# Designing a nanobody against SarZ

The target is the HTH-type transcriptional regulator SarZ.

Target sequence: MGELFSRRIAPYGVTLPMYRVMAVLMEFPGKSLGELCSMTTVELSTLSRLIGTMENKGLVSRRRQENNARTVEIYLTDEGQTMLAELMPIAKHYEDVATGGMSAAQIKALKKTLSEIFVRLDAIEEEMSEPQQD

Starting nanobody, numbered sequentially along the chain: QVQLQESGGGLVQAGGSLRLSCAASGTIFRIQYSGWYRQAPGKERELVAGINGVGSTSYADSVKGRFTISRDNAKNTVYLQMNSLKPEDTAVYYCAVDVSTAENYYQLEEYWGQGTQVTVSS

In silico complex, binder last:
């Protein structure tokens, strides 16, 4: 499903990782690069390069906080929001096809179950005390 | 491998016009996005105009109404028509394209031209 969606949105000049970042920024505008790393689980260097590419395409902008110039916040531009609005129905269509025959209640229950599984898996990884980068 | 060749830059007086071309050659399945960028001395490179595979265009505010991006898919060429040029438009102009290949139509590869100088005298 990710490959089909990636192929469908490519003519817009957008890759799947770019779409995911735009979706996050629509829900949570003004996030720092570090916050986006946590929310997307993408390595900082990779995310920084991706944000740079998106900025070059006019989809996002960077702003420094006036009270903390070391913190750079990322926002969707108006063009980024317009682009996301065009792409979301496409993503919805692929989601609907993938969940065809399921009721809204079944889909909600599935999403809840998957979220609980991910929370349990994340807790196990933290318990294993893997090295953390400062 | 994709090569980009910009042309059409030069010296022009304020109020004049130039047309930049960026011809792509090599192994090209499909160009999914094309952009023109510019960089003046001591400044960061900025997006001037972009056009994607579905034909949607975007422009920097400073050039809206004066510049027009277009493409010729048969020639793998993107154009920037620059009218009513101002001294502030003086910069090196770069084209960049995102392409698919037959083997990589799910991912986009970015290529940049070497740049062409545009100088607008007052």
């Amino acid at each position: 499903m990710g490959e089909l969606f990636s192929r469908r949105i490519a003519p817009y000049g957008v890759t799947l990782p770019m779409y995911r970042v735009m979706a996050v920024l629509m829900e949570f505008p003004g996030k720092s690069l570090g916050e986006l790393c946590s929310m997307t689980t993408v390595e900082l260097s990779t995310l920084s390069r991706l944000i740079g590419t998106m900025e070059n395409k006019g989809l996002v902008s960077r702003r420094r906080q006036e009270n903390n110039a070391r913190t750079v916040e990322i926002y969707l531009t108006d063009e980024g929001q317009t682009m996301l609005a065009e792409l979301m129905p496409i993503a919805k269509h692929y989601e609907d096809v993938a969940t065809g025959g399921m009721s809204a209640a079944q889909i909600k229950a599935l999403k809840k179950t998957l979220s609980e599984i991910f929370v349990r898996l994340d807790a196990i990884e933290e318990e294993m005390s893997e090295p953390q980068q400062d | 491998q994709v090569q980009l060749q910009e042309s059409g830059g030069g010296l022009v007086q304020a109020g004049g016009s130039l047309r930049l071309s960026c011809a792509a050659s090599g192994t090209i399945f499909r160009i999914q996005y094309s952009g023109w960028y510019r960089q003046a001395p001591g400044k960061e490179r900025e997006l001037v105009a972009g056009i994607n595979g579905v034909g949607s265009t975007s422009y920097a505010d400073s050039v809206k109404g004066r510049f027009t991006i277009s493409r010729d898919n048969a020639k793998n060429t993107v154009y920037l028509q620059m009218n009513s040029l101002k001294p502030e438009d003086t910069a090196v102009y770069y084209c960049a394209v995102d392409v698919s290949t037959a083997e990589n139509y799910y991912q986009l590869e970015e290529y940049w031209g070497q740049g062409t100088q545009v100088t607008v005298s007052s």

All structures and binding outcomes here are computational estimates, and none has been measured.

## CDR3 and its neighbouring loops

The first mutant carries L108R in CDR3, and predicted affinity falls sharply. The leucine rests against target G13 and T15, whereas the arginine mutant cannot be placed reliably. A long, charged side chain may be hard to accommodate there with the rest of the binder as it stands.

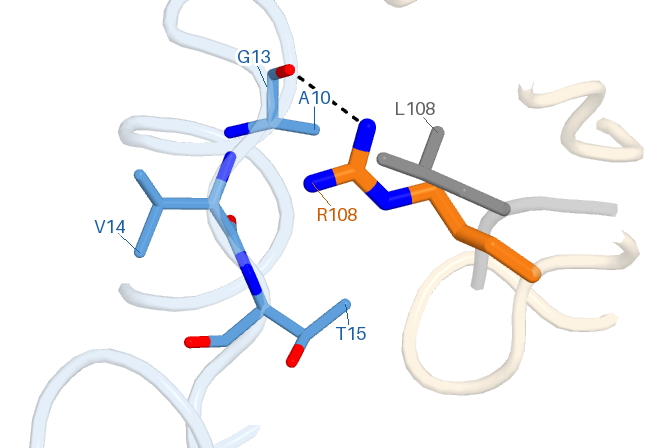
L108R near target A10, G13, V14 and T15, with the old side chain gray, the new one orange and target residues blue. These views use one predicted model apiece and draw its polar contacts as dashes; the description keeps to bonds found in a majority of the models.

G53P + Y105D + Y106D is predicted to be very harmful. In the parent sequence, G53 of CDR2 forms a backbone hydrogen bond with target P11, while Y105 and Y106 lie against target R7 and E3. The mutant has no dependable binding mode. Proline constrains the backbone and the aspartates remove two aromatic surfaces, so either could be responsible.

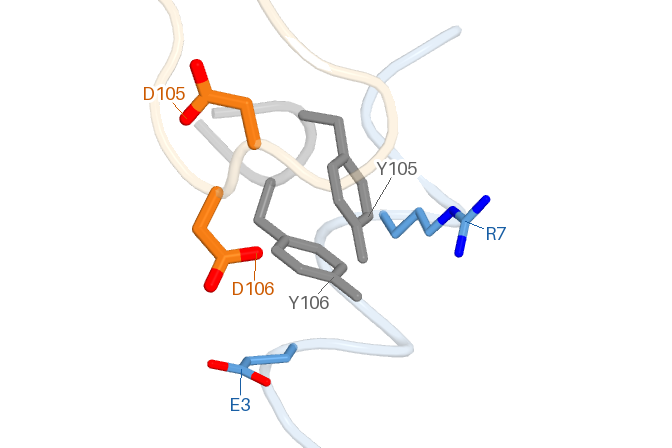
Y105D and Y106D with target E3 and R7, the mutant overlaid on the parent's pose.

With G53S + Y105L, predicted affinity again drops steeply. The model cannot settle on a complex, so the same contacts with target P11 and R7 are in doubt. Glycine may allow a turn that other residues resist, but neither mutant tests position 53 alone.

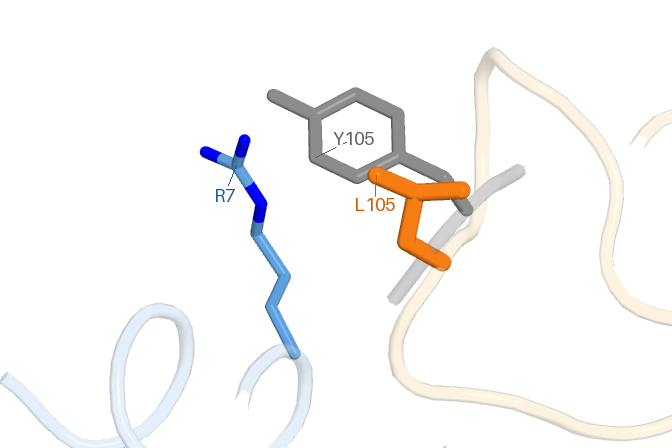
Y105L beside target R7.

Q32N + Y106N is predicted to be helpful and becomes the parent sequence. Position 32 in CDR1 keeps its contact with target A10. N106 gives up the tyrosine's contact with target E3, instead hydrogen-bonding to S6 and the L16 backbone and touching P17. Binder Y105 also gains target S6 and A10. A small amide plausibly lets CDR3 seat differently, though the two substitutions share the credit.

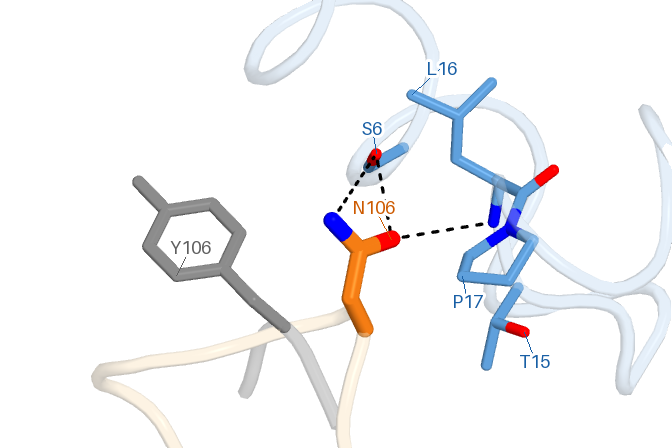
Y106N among target S6, T15, L16 and P17, with the old binder overlaid on the new pose.

## CDR2 and the surface around target Y12

For N52S + V54L + S58V, predicted affinity falls a long way. Parent N52 touches target Y12 and hydrogen-bonds to its backbone. V54 covers target P11 and Y12, with a backbone hydrogen bond to P11, and S58 only grazes target E79. No reliable complex emerges for the mutant, perhaps because a shorter residue at 52 and a longer one at 54 spoil a close fit.

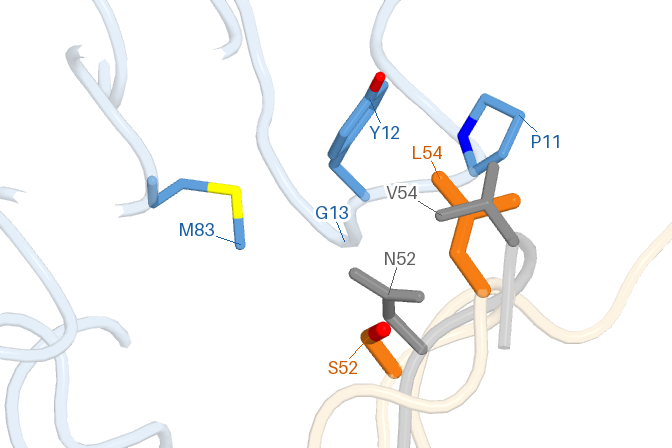
N52S and V54L near target P11, Y12, G13 and M83.

N52F + L108R + E110D raises predicted affinity, and all three substitutions are carried forward. F52 trades the backbone hydrogen bond for contact with target Y12, L59 and M83, a hydrophobic patch well suited to a phenyl ring. R108 moves from target T15 to A10 and hydrogen-bonds to the V14 backbone, despite lying near the similarly charged K57. Position 110 loses its faint contact with target N56. Elsewhere, binder R30 gains target P11, and N106 loses its bond to target S6.

L108R was very harmful in the starting design's prediction, so its effect appears to depend on the surrounding sequence. F52 may provide the anchor it needs.

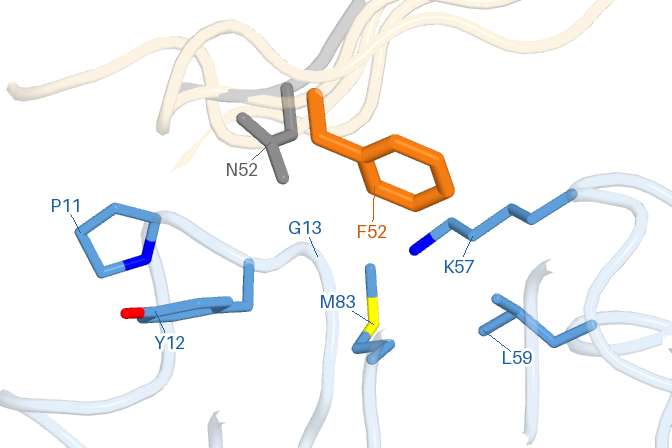
N52F among target P11, Y12, G13, K57, L59 and M83.

The single substitution S58N is predicted to be helpful and joins the parent sequence. Like the serine, N58 touches target E79, but it adds a hydrogen bond to the backbone of target K57. The amide's extra reach is the likely source of the gain.

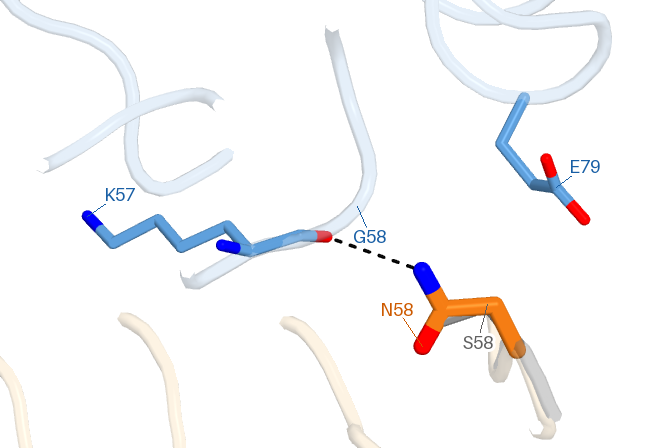
S58N with target K57, G58 and E79.

Predicted affinity falls heavily with F52I + V54P + D98Y. In the current parent, F52 lies against target K57, L59 and M83, V54 bonds to the target P11 backbone, and D98 of CDR3 forms a salt bridge with target K57. The mutant's placement is unresolved. It removes a ring, a backbone NH and a negative charge at once, and their effects cannot be separated.

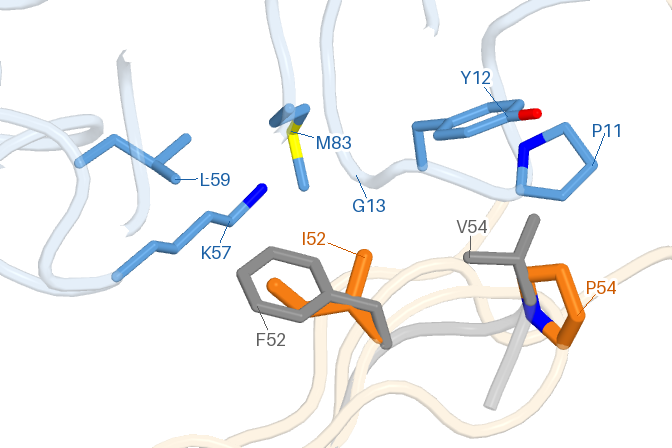
F52I and V54P near target P11, Y12, K57, L59 and M83, the mutant overlaid on the parent's pose.

## CDR3 along the target's first helix and the following loop

R108E is predicted to be harmful. The glutamate replaces a possible repulsion from target K57 with a salt bridge and touches T15 and M18, but it loses the arginine's A10 contact and V14 backbone bond. Binder Y105 shifts from target E3 to R7, and N106 regains its bond to target S6. The arginine's hold on the target loop seems to be worth more than the new charge pair.

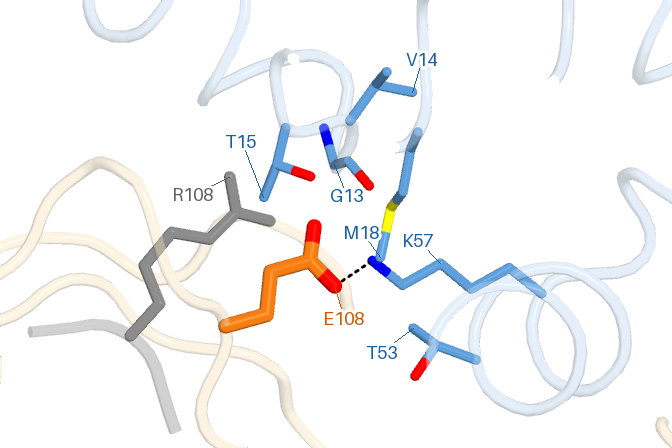
R108E near target V14, T15, M18 and K57, with the old binder overlaid on the new pose.

V54S + R108M brings a large fall in predicted affinity. S54 keeps the backbone bond to target P11 and the Y12 contact, but no longer nestles against the proline. M108 touches target A10, G13 and T15 without bonding to V14. Binder N32 also loses target A10, and Y105 leaves target E3 for R7 and A10. Lost nonpolar contact at 54 and lost hydrogen bonding at 108 could both contribute.

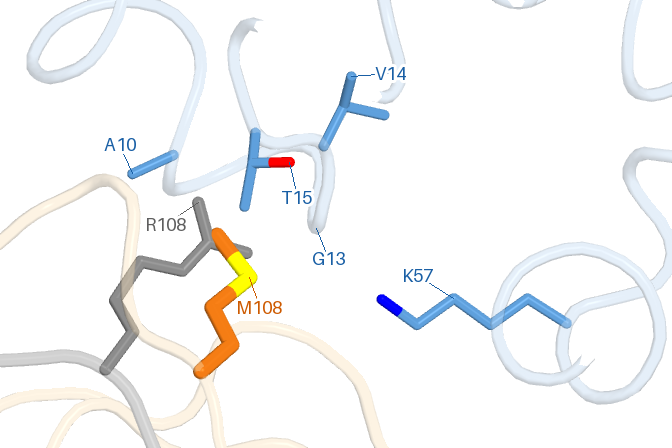
R108M beside target A10, G13, V14, T15 and K57.

N32Y + Y105E + R108G is also predicted to be very harmful. Y32 still meets target A10, but E105 abandons target E3 and S6, and G108 makes no lasting contact. Binder R30 loses target P11 too. Although N106 picks up target R7, that seems poor compensation for two large CDR3 side chains.

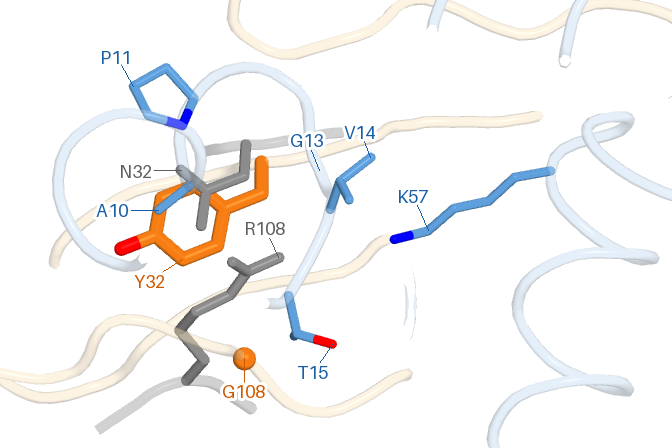
N32Y and R108G near target A10, P11, V14, T15 and K57.

With N104D + R108Y, predicted affinity declines steeply. N104 lies against target R7, yet D104 drifts out of contact despite its complementary charge. Y108 sits on target G13 and T15 without the V14 bond. Binder R30 and N32 lose target P11 and A10, while Y105 moves from target E3 to R7 and A10. The rearrangement appears to loosen CDR1 as well.

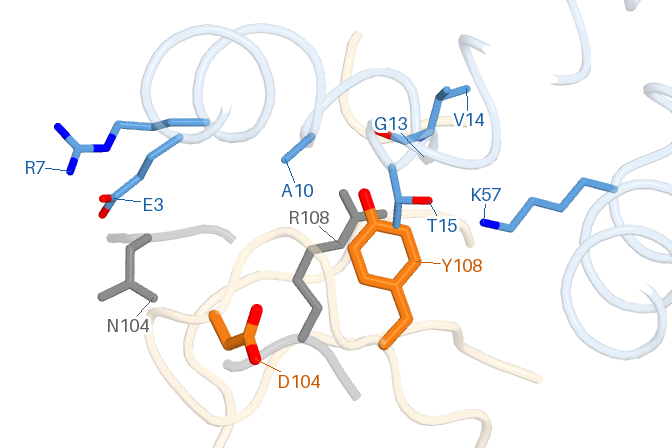
N104D and R108Y with target E3, R7, A10, G13, V14 and T15.

N104Q is predicted to be harmless but brings no gain, so the parent keeps N104. The longer amide only brushes target E3 and R7, which suggests that close contact from this position contributes little.

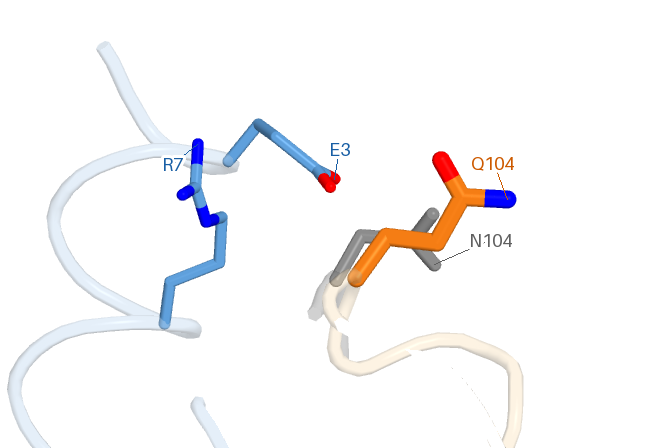
N104Q near target E3 and R7.

The mutant N32L + Y105E + R108E lowers predicted affinity. L32 adds target G13 to its A10 contact, and E105 exchanges target E3 and S6 for A10. E108 touches target T15 and M18 and engages R49 through a salt bridge and a backbone hydrogen bond. Once again, a new charge pair comes with loss of the V14 bond, and the added contacts apparently fail to compensate.

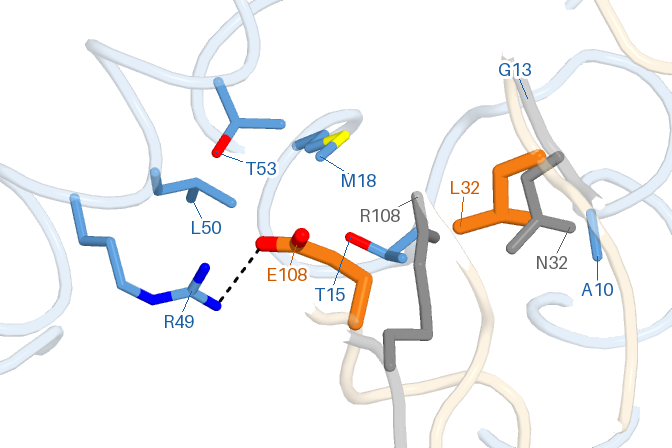
N32L and R108E near target A10, G13, T15, M18 and R49, with the old binder overlaid on the new pose.

## Position 52 and the patch at target L59 and M83

N32F + F52N is predicted to be strongly harmful. The parent's contacts from N32 to target A10 and from F52 to target K57, L59 and M83 give way to an uncertain complex. Asparagine served at 52 in earlier parents, so either the present interface relies on the ring or F32 is poorly tolerated.

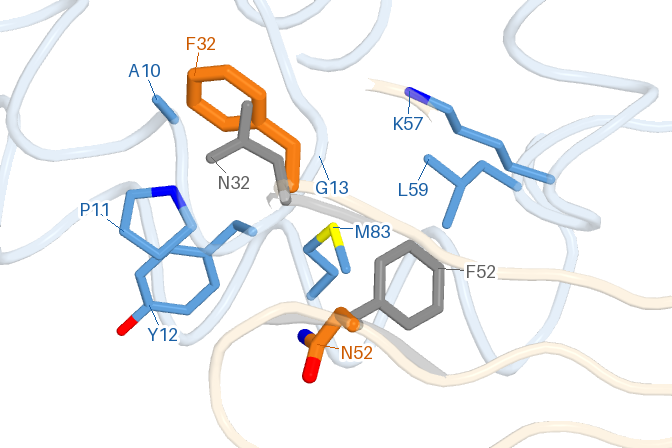
N32F and F52N near target A10, Y12, K57, L59 and M83, the mutant overlaid on the parent's pose.

Predicted affinity falls with F52Y + Y105L. Y52 retains target L59 and M83, reaches Y12 and E79, and hydrogen-bonds to the K57 backbone. L105, however, loses the tyrosine's contacts with target E3 and S6. That loss is a plausible cause, though a cost from burying the hydroxyl at 52 cannot be excluded.

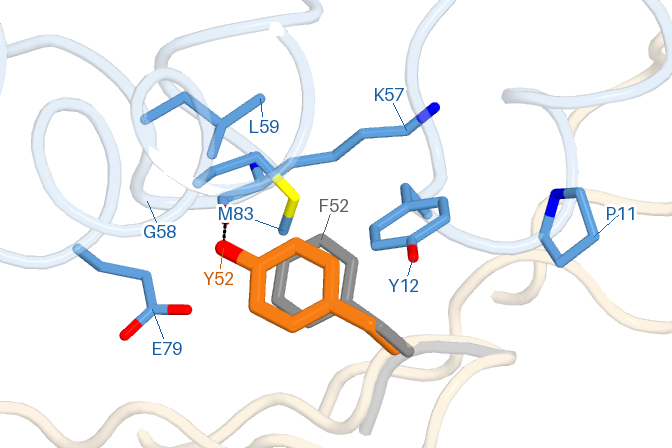
F52Y among target Y12, K57, L59, E79 and M83.

F52L + R108G reduces predicted affinity greatly. The mutant lacks both the ring against target L59 and M83 and the arginine that bonds to target V14, and no trustworthy complex is found. Weakening the two sites together may leave too little to orient the nanobody.

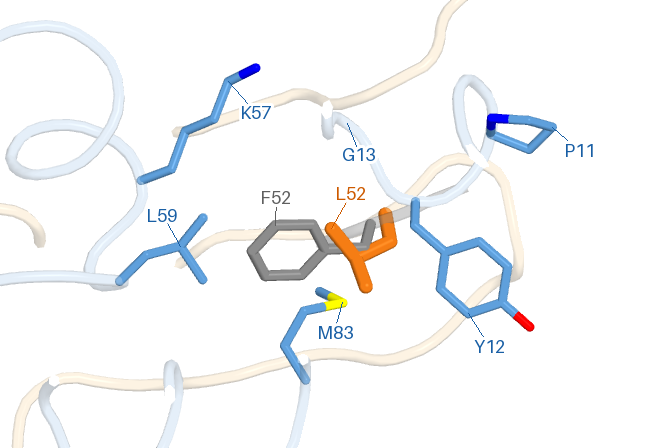
F52L near target P11, Y12, K57, L59 and M83.

## What SarZ wants from a binder

The best design carries Q32N + N52F + S58N + Y106N + L108R + E110D. Its interface is modelled with confidence, and its predicted affinity is far above that of the start.

Final sequence: QVQLQESGGGLVQAGGSLRLSCAASGTIFRINYSGWYRQAPGKERELVAGIFGVGSTNYADSVKGRFTISRDNAKNTVYLQMNSLKPEDTAVYYCAVDVSTAENYNQREDYWGQGTQVTVSS

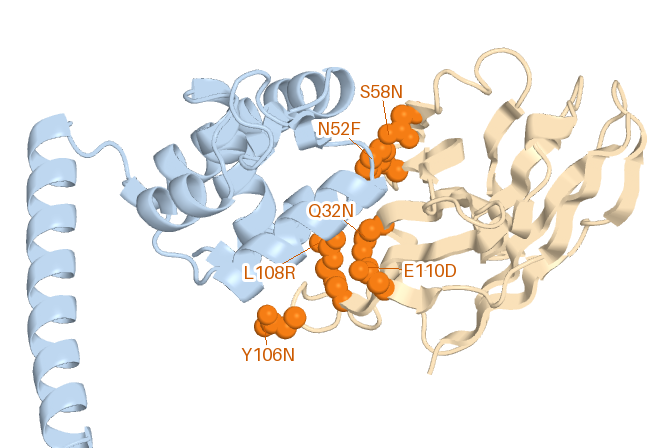
The final complex, with the target pale blue, the binder pale orange and side chains that differ from the start as orange spheres.

In CDR2, the predictions favor phenylalanine at 52 against target K57, L59 and M83, and asparagine at 58 to reach the K57 backbone. G53 and V54 hold the target P11 backbone, with the valine also covering P11 and Y12. Every mutant altering either fares much worse, though always alongside other substitutions.

In CDR3, they favor tyrosine at 105 against target E3 and S6, and arginine at 108 for the V14 backbone, provided the other retained substitutions accompany it. Position 104 accepts asparagine or glutamine. Small amides at 32 and 106 help as a pair, although N106 has no steady contact in the final model. Binder D98 and Y33 at target K57, and framework Y37 at target N56, persist from the start, but none is tested alone.

The predictions argue against proline at 53 or 54, against giving up the rings at 52 and 105, and against choosing residues by charge alone. Glutamate at 108 finds salt bridges and still lowers predicted affinity, so nonpolar fit and hydrogen bonds to the target's backbone appear to be the better guides.